# Interface mutations in a nanobody against a putative GTP cyclohydrolase 1 type 2

The nanobody covers a mostly helical surface of its target, a bacterial putative GTP cyclohydrolase 1 type 2. Two helical stretches present a patch of alanines and leucines, with polar and charged side chains among and around them. All structures and outcomes described here are computed predictions that have not been verified by measurement.

Target sequence: MYKLVFFVPESHKELVKEAIFNAGAGQFDGYEFCSWETLGTGQFRPLSGSQPFIGESGKIEQVNEYRVETICTNDTIKAAVSALKLAHPYEEPAYQYWLVNQEDF

Starting nanobody: EVQLVESGGGLVQPGGSLTLSCAASGFAVSIYAMAWYRQAPGKKRELVAGILYTGVLIYMDSVKGRFTISRDNAKNSVYLQMNSLRAEDTAVYYCARRNLTGKPSSGDSDSWGQGTLVTVSS

Predicted starting complex, target first:
Amino acid sequence: MYKLVFFVPESHKELVKEAIFNAGAGQFDGYEFCSWETLGTGQFRPLSGSQPFIGESGKIEQVNEYRVETICTNDTIKAAVSALKLAHPYEEPAYQYWLVNQEDF
Amino acid sequence: EVQLVESGGGLVQPGGSLTLSCAASGFAVSIYAMAWYRQAPGKKRELVAGILYTGVLIYMDSVKGRFTISRDNAKNSVYLQMNSLRAEDTAVYYCARRNLTGKPSSGDSDSWGQGTLVTVSS
Repeated sequence: MYKLVFFVPESHKELVKEAIFNAGAGQFDGYEFCSWETLGTGQFRPLSGSQPFIGESGKIEQVNEYRVETICTNDTIKAAVSALKLAHPYEEPAYQYWLVNQEDF
Repeated sequence: EVQLVESGGGLVQPGGSLTLSCAASGFAVSIYAMAWYRQAPGKKRELVAGILYTGVLIYMDSVKGRFTISRDNAKNSVYLQMNSLRAEDTAVYYCARRNLTGKPSSGDSDSWGQGTLVTVSS
């Protein structure tokens, strides 16, 4: 089972969530469309030669964005990441996924 | 060479319908994420509808129930059926093949058509 985390502006949060849920994310036991999210402040400094969606080279930028997390099976993670990238407004969205264990030792 | 050629745009009255077509060459539409985007004057380009190679469909909220994306693997084409058109649907519509799997290469980067204009006015 994977944890999937991504960062998204409010304008596209619900679109991206629906896209990944339709691709199979957020299904666990008797529940679907499962996620958790929090509003926060993203920060970055674009370097020379980058093509930033927001900001300019050499300046620290801060943006309001949501951190959204959900779960995926091994069978759904690739489709969920594809849906995420398609629906996300950035060409290179910030996302990560990693294996998690929910079984008892 | 990868090419995408859109057609089917035009002038239509509100409430009308159009079918956009995207003829692809140089790759199989069945194995890529395919999407329609639109850009109205002075606006950012936005996703309208997408279809993953798995068959998963994605629609922006404002077009759900009115637009349908489909693909025909035998014709190597992607379609956008647009019904109940509204003035706010006026835009240039682009067909795209999206490289969603990693680093672009000369054969695997995102590919875009030239666009087809849809105008909705009385």

Numbering is sequential along each chain, not by an antibody scheme. In the starting binder, L52, V56 and I58 of CDR2 rest on the helices, while framework L47 and CDR3 residues R98 and L100 meet target L86. Each mutant is compared with the baseline, the best design up to that point.

Mutant 1. G50L+Y59V is flagged as probably far looser than the baseline. Both CDR2 positions originally make only glancing contact, G50 with target L86 and Y59 with target L15, and the mutant cannot be placed reliably. A leucine may not fit where glycine lies against the helix, although the two mutations are not separated.

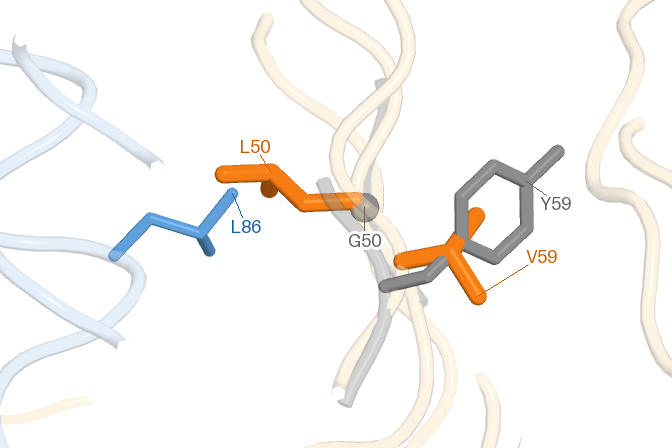
G50L+Y59V overlaid on the earlier pose near target L86, with old side chains gray, new ones orange and target residues blue. These views use one predicted model apiece and draw its polar contacts as dashes; the text goes by what most predictions agree on, which may be fewer bonds.

Mutant 2. The predicted verdict on L57I+L100M is essentially unchanged binding. In CDR2, L57 only grazes target N22, and I57 makes no lasting contact. In CDR3, L100 lies against target S82, K85 and L86 with a backbone hydrogen bond to K85, whereas M100 merely brushes K78, V81, S82 and K85. The contacts do not explain why this lighter touch costs so little. Neither mutation is kept.

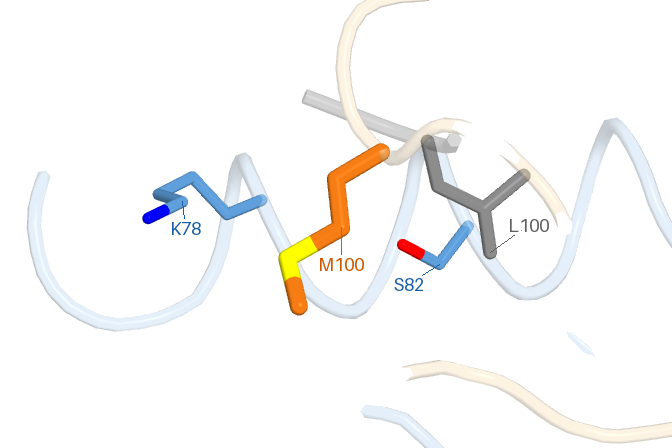
L100M beside target K78 and S82, with the old binder overlaid on the new pose.

Mutant 3. Engagement of the target by L52I+Y59G is predicted to intensify. In CDR2, I52 keeps the leucine's contacts with target S82 and A83 and adds A79, while position 59 still only skims target L15. Neighboring binder Y53 now rests on target K78 and A79 and hydrogen-bonds to the A79 backbone. The β-branched isoleucine plausibly seats the loop better on these small helix residues. Both mutations enter the baseline.

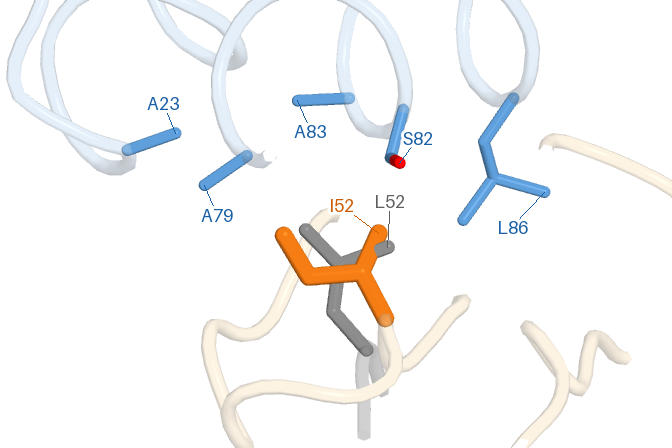
L52I among target A23, A79, S82, A83 and L86.

Mutant 4. G59Y+L100W registers as probably tighter than the baseline. The restored Y59 grazes target L15, as glycine does. Position 100 shifts from target S82, K85 and L86 to V81 and S82, where the broad indole may cover the helix better. Elsewhere, binder A33 meets target L86, binder Y37 hydrogen-bonds to that residue's backbone, and binder K44 reaches target F53. Both mutations are carried forward.

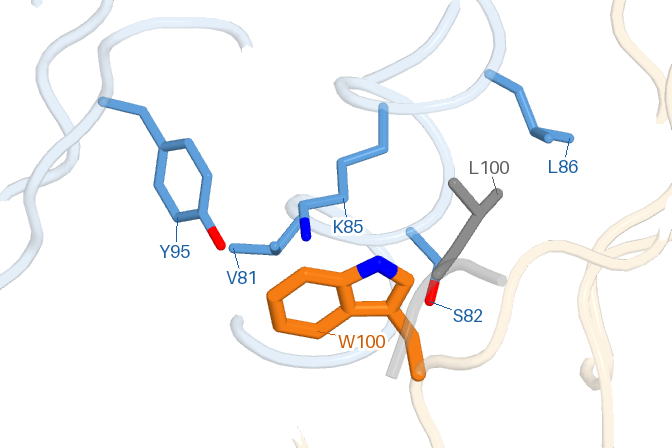
L100W with target V81, S82, K85, L86 and Y95.

Mutant 5. For I52L+I58F, the computed verdict is greatly reduced binding. In the baseline, I52 sits on target A79 and S82, and I58 bridges the helices at target A19, A83 and L86. No dependable pose emerges for the mutant. A phenyl ring may be too large at 58, and the return to leucine at 52 may add to the loss.

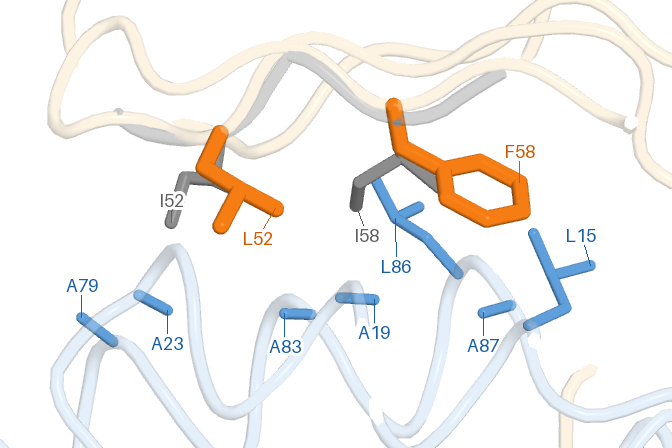
I52L+I58F overlaid on the earlier pose, near target A19, A79, A83 and L86.

Mutant 6. Modelled engagement by I52W+I58W wanes sharply. The same two isoleucines become tryptophans, and the binder no longer has a well-defined placement. Because the target's alanines let CDR2 approach closely, two bulky rings would probably hold the loop away from the helices. The baseline stands.

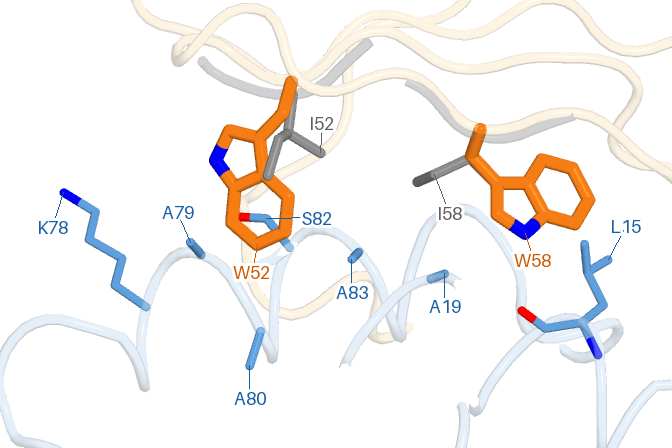
I52W+I58W overlaid on the earlier pose, near target A19, A79, S82 and A83.

Mutant 7. V56N+I58L is flagged as probably much looser than the baseline. V56 lies against target N22 and A23, and N56 trades that packing for a hydrogen bond to the N22 backbone. L58 keeps target A19 and L86 but loses A83. In CDR3, T101 gains a backbone hydrogen bond to target Y95, while W100 leaves target V81. The new polar contacts apparently fail to repay the lost nonpolar fit, and the pair is dropped.

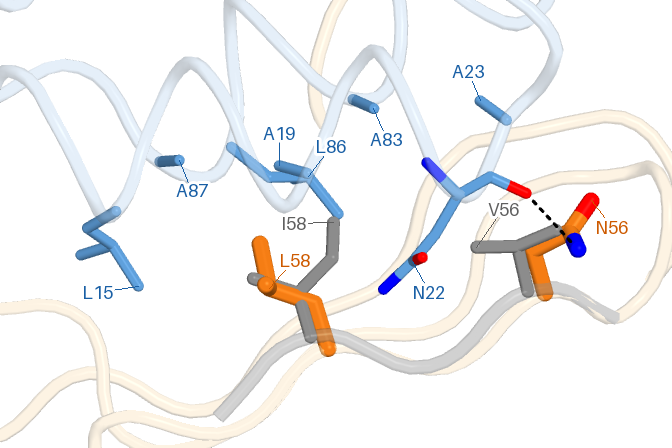
V56N+I58L with target A19, N22, A23, A83 and L86.

Mutant 8. The predicted verdict on Y53F+N99P is improved binding. Without the hydroxyl, binder F53 gives up the hydrogen bond to the target A79 backbone, but stays on K78 and A79 and adds S82. In CDR3, N99 has no stable contact, whereas P99 makes a backbone hydrogen bond to target K85. Closer ring packing, a stiffer loop or both could be responsible. The pair joins the baseline.

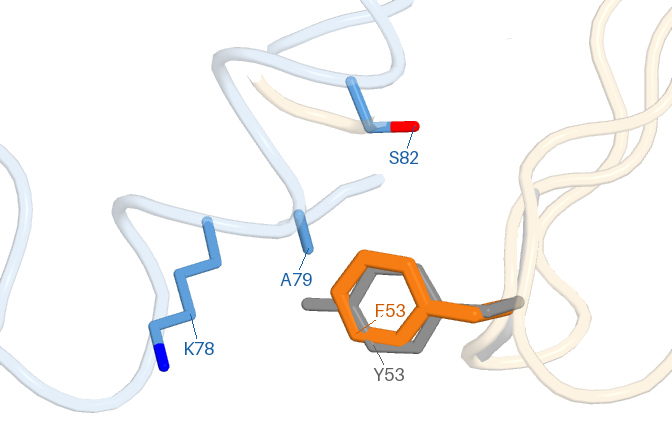
Y53F against target K78, A79 and S82.

Mutant 9. Engagement by G50W+Y59L is expected to fall steeply. The light contacts of G50 with target L86 and Y59 with target L15 give way to an uncertain pose. As in mutant 1, the likely cause is a lack of room at 50, though both mutants also remove Y59. Neither mutation is retained.

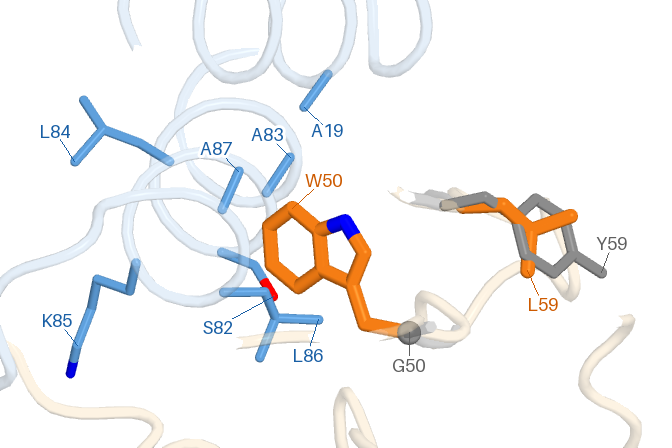
G50W+Y59L overlaid on the earlier pose, near target A19, A83, L86 and A87.

Mutant 10. I51V+R98I registers as probably far looser than the baseline. CDR2 position 51 grazes target L86 with either side chain. R98 lies on target L86 and hydrogen-bonds to the backbone of K85 and E91, but I98 retains only the L86 contact. Binder A33 and Y37 also lose their hold on target L86, and W100 leaves target S82. This suggests that the arginine's polar tip anchors the surrounding interface, and the baseline keeps it.

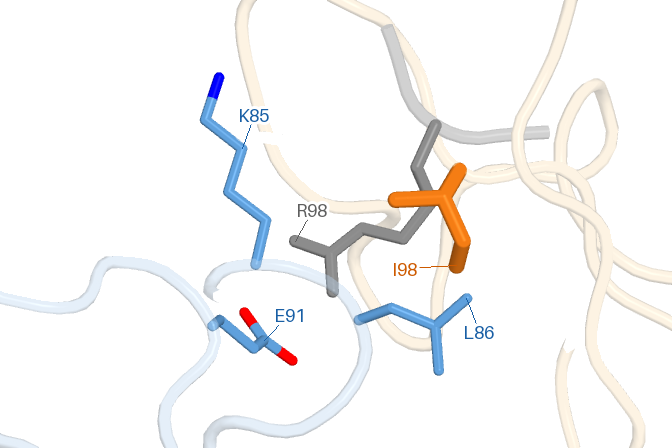
R98I with target K85, L86 and E91.

Mutant 11. For I58Y+D110E, the computed verdict is much weaker binding. D110 in CDR3 lies near the similarly charged target E91, and glutamate preserves that charge. Tyrosine puts a large, polar-tipped ring where I58 fits against target A19, A83 and L86. The mutant has no reliable pose and is set aside. Crowding at 58 is the likelier cause, in line with mutants 5 and 6.

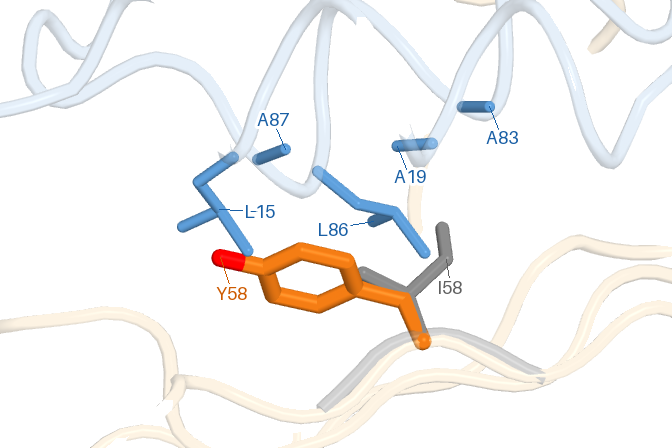
I58Y overlaid on the earlier pose, near target L15, A19, A83, L86 and A87.

Mutant 12. Predicted engagement by I52P+T101A drops markedly. In the baseline, I52 contacts target A79 and S82, and T101 in CDR3 forms a backbone hydrogen bond to target K85. The mutant's placement is unresolved. Proline may distort CDR2 as well as remove the isoleucine's packing, but a contribution from T101A cannot be excluded. The baseline is unchanged.

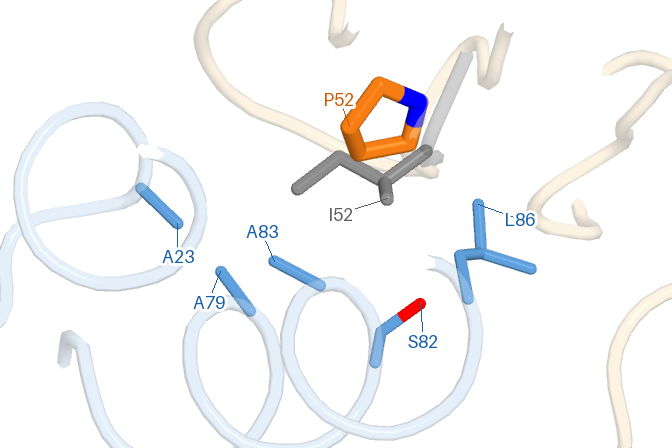
I52P overlaid on the earlier pose, near target A79, S82, A83 and L86.

Mutant 13. I52L+W100A is flagged as probably much looser than the baseline. Alanine is too short to replace the indole across target K78, V81 and S82, and leucine alters the shape presented to target A79 and S82. No trustworthy pose results, perhaps because two supports on the same helix are disturbed together. Both mutations are discarded.

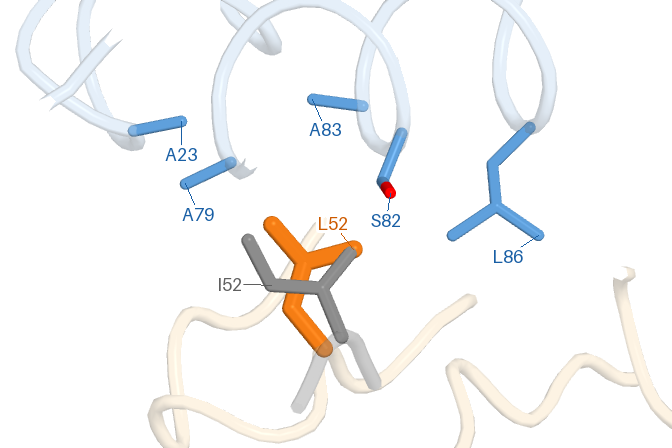
I52L with target A23, A79, S82, A83 and L86.

Mutant 14. The modelled verdict on I52L+F53R is greatly reduced binding. Binder I52 and F53 together cover target K78, A79 and S82, and the mutant cannot be positioned with confidence. Arginine replaces a flat nonpolar ring with a positive charge near target K78, which may repel it. Since I52L is also present, the loss cannot be assigned to arginine alone. The baseline holds.

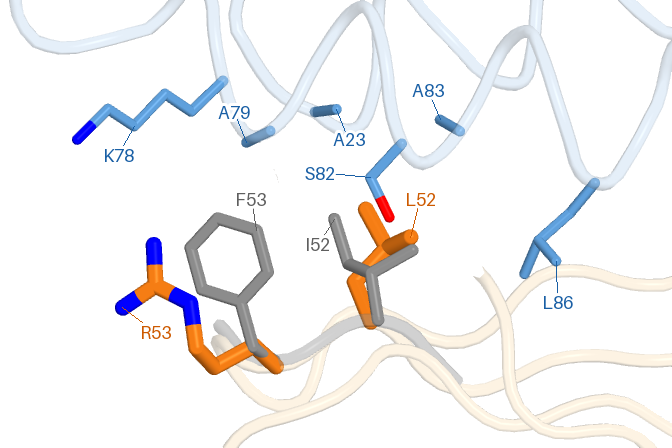
I52L+F53R with target K78, A79, S82 and A83.

Mutant 15. Engagement by A33N+T101D is predicted to strengthen. In CDR1, A33 contacts only target L86, while N33 keeps that contact and both touches and hydrogen-bonds to target S82. D101 loses the threonine's backbone hydrogen bond to target K85 and only brushes K85 and Y95. The amide's pairing with serine is the more visible gain, though a negative charge near the lysine could also help. Both mutations are carried forward.

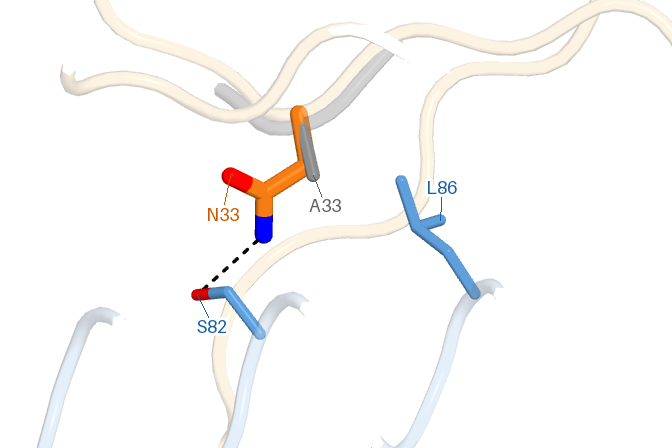
A33N beside target S82 and L86.

Mutant 16. F53R+V56N registers as probably far looser than the baseline. It removes the ring lying on target K78, A79 and S82 and the valine lying on target N22 and A23, leaving no well-defined pose. Each mutation also appears in an earlier unfavorable pair, which suggests that these positions prefer nonpolar packing, although neither is tested alone. The pair is not kept.

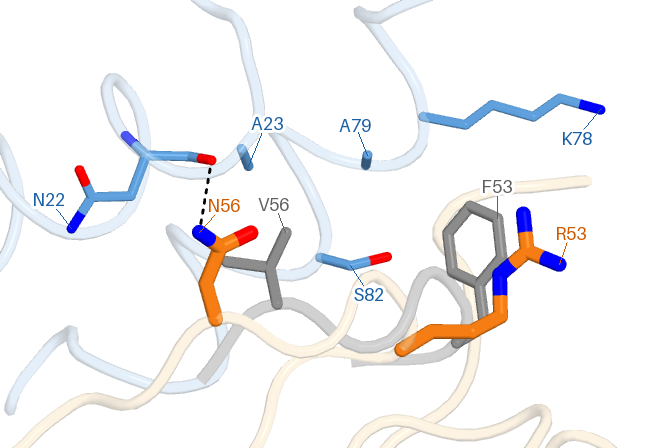
F53R+V56N with target N22, A23, K78, A79 and S82.

Mutant 17. The predicted verdict on R98S+D101E is reduced binding. S98 keeps none of the arginine's contacts with target K85, L86 and E91. Binder N33 and Y37 lose target L86, and binder K44 loses target F53. In exchange, E101 and binder K103 form backbone-mediated hydrogen bonds with target K85, W100 forms one with target S82, and binder M60 meets target L15. These gains may soften the loss of the arginine, but the baseline stays.

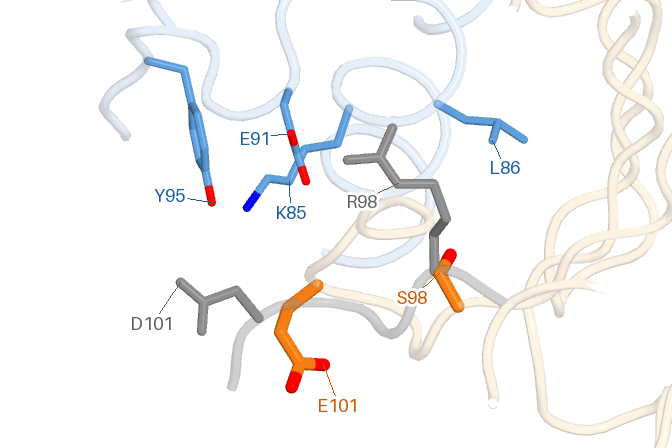
R98S+D101E with target K85, L86, E91 and Y95.

The best design overall is mutant 15, which carries A33N+L52I+Y53F+N99P+L100W+T101D relative to the start. It is predicted to bind far better than the starting nanobody, and its interface is modelled with confidence.

Final nanobody: EVQLVESGGGLVQPGGSLTLSCAASGFAVSIYNMAWYRQAPGKKRELVAGIIFTGVLIYMDSVKGRFTISRDNAKNSVYLQMNSLRAEDTAVYYCARRPWDGKPSSGDSDSWGQGTLVTVSS

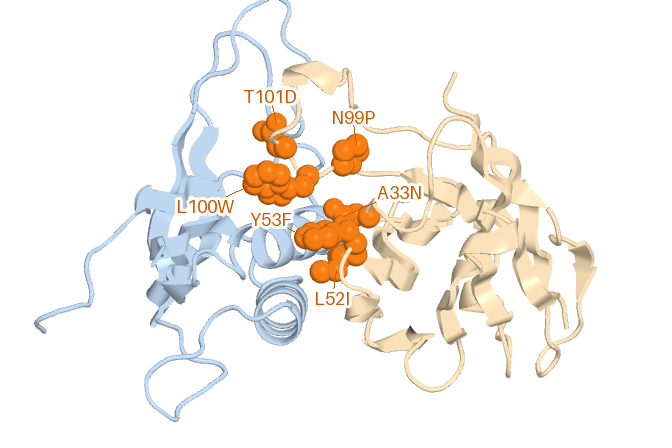
The whole final complex, with the target pale blue, the binder pale orange and side chains that differ from the start as orange spheres.

The predictions favor a binder that surrounds target L86 and covers the neighboring alanines with compact nonpolar side chains. Binder N33, A35, L47, I52, I58 and R98 all converge on that leucine. In CDR2, the preferred set is β-branched I52, V56 and I58, with glycine at 50. Aromatic rings are better suited to binder positions 53 and 100, where they lie along the target helix between K78 and S82.

The favored polar groups have specific partners. Binder R98 hydrogen-bonds to the backbone of target K85 and E91, Y37 to the backbone of target L86, and N33 to target S82, while binder K64 forms a salt bridge with target E18. Binder D61 and D110 remain near like charges, target E18 and E91 respectively, and the effect of neutralizing them is untested.

The predictions disfavor bulky residues at binder position 50, aromatics or leucine at 58, leucine, tryptophan or proline at 52, arginine at 53, asparagine at 56, alanine at 100 and loss of the arginine at 98. Because every mutant changes two positions, each of these single-position preferences remains an inference.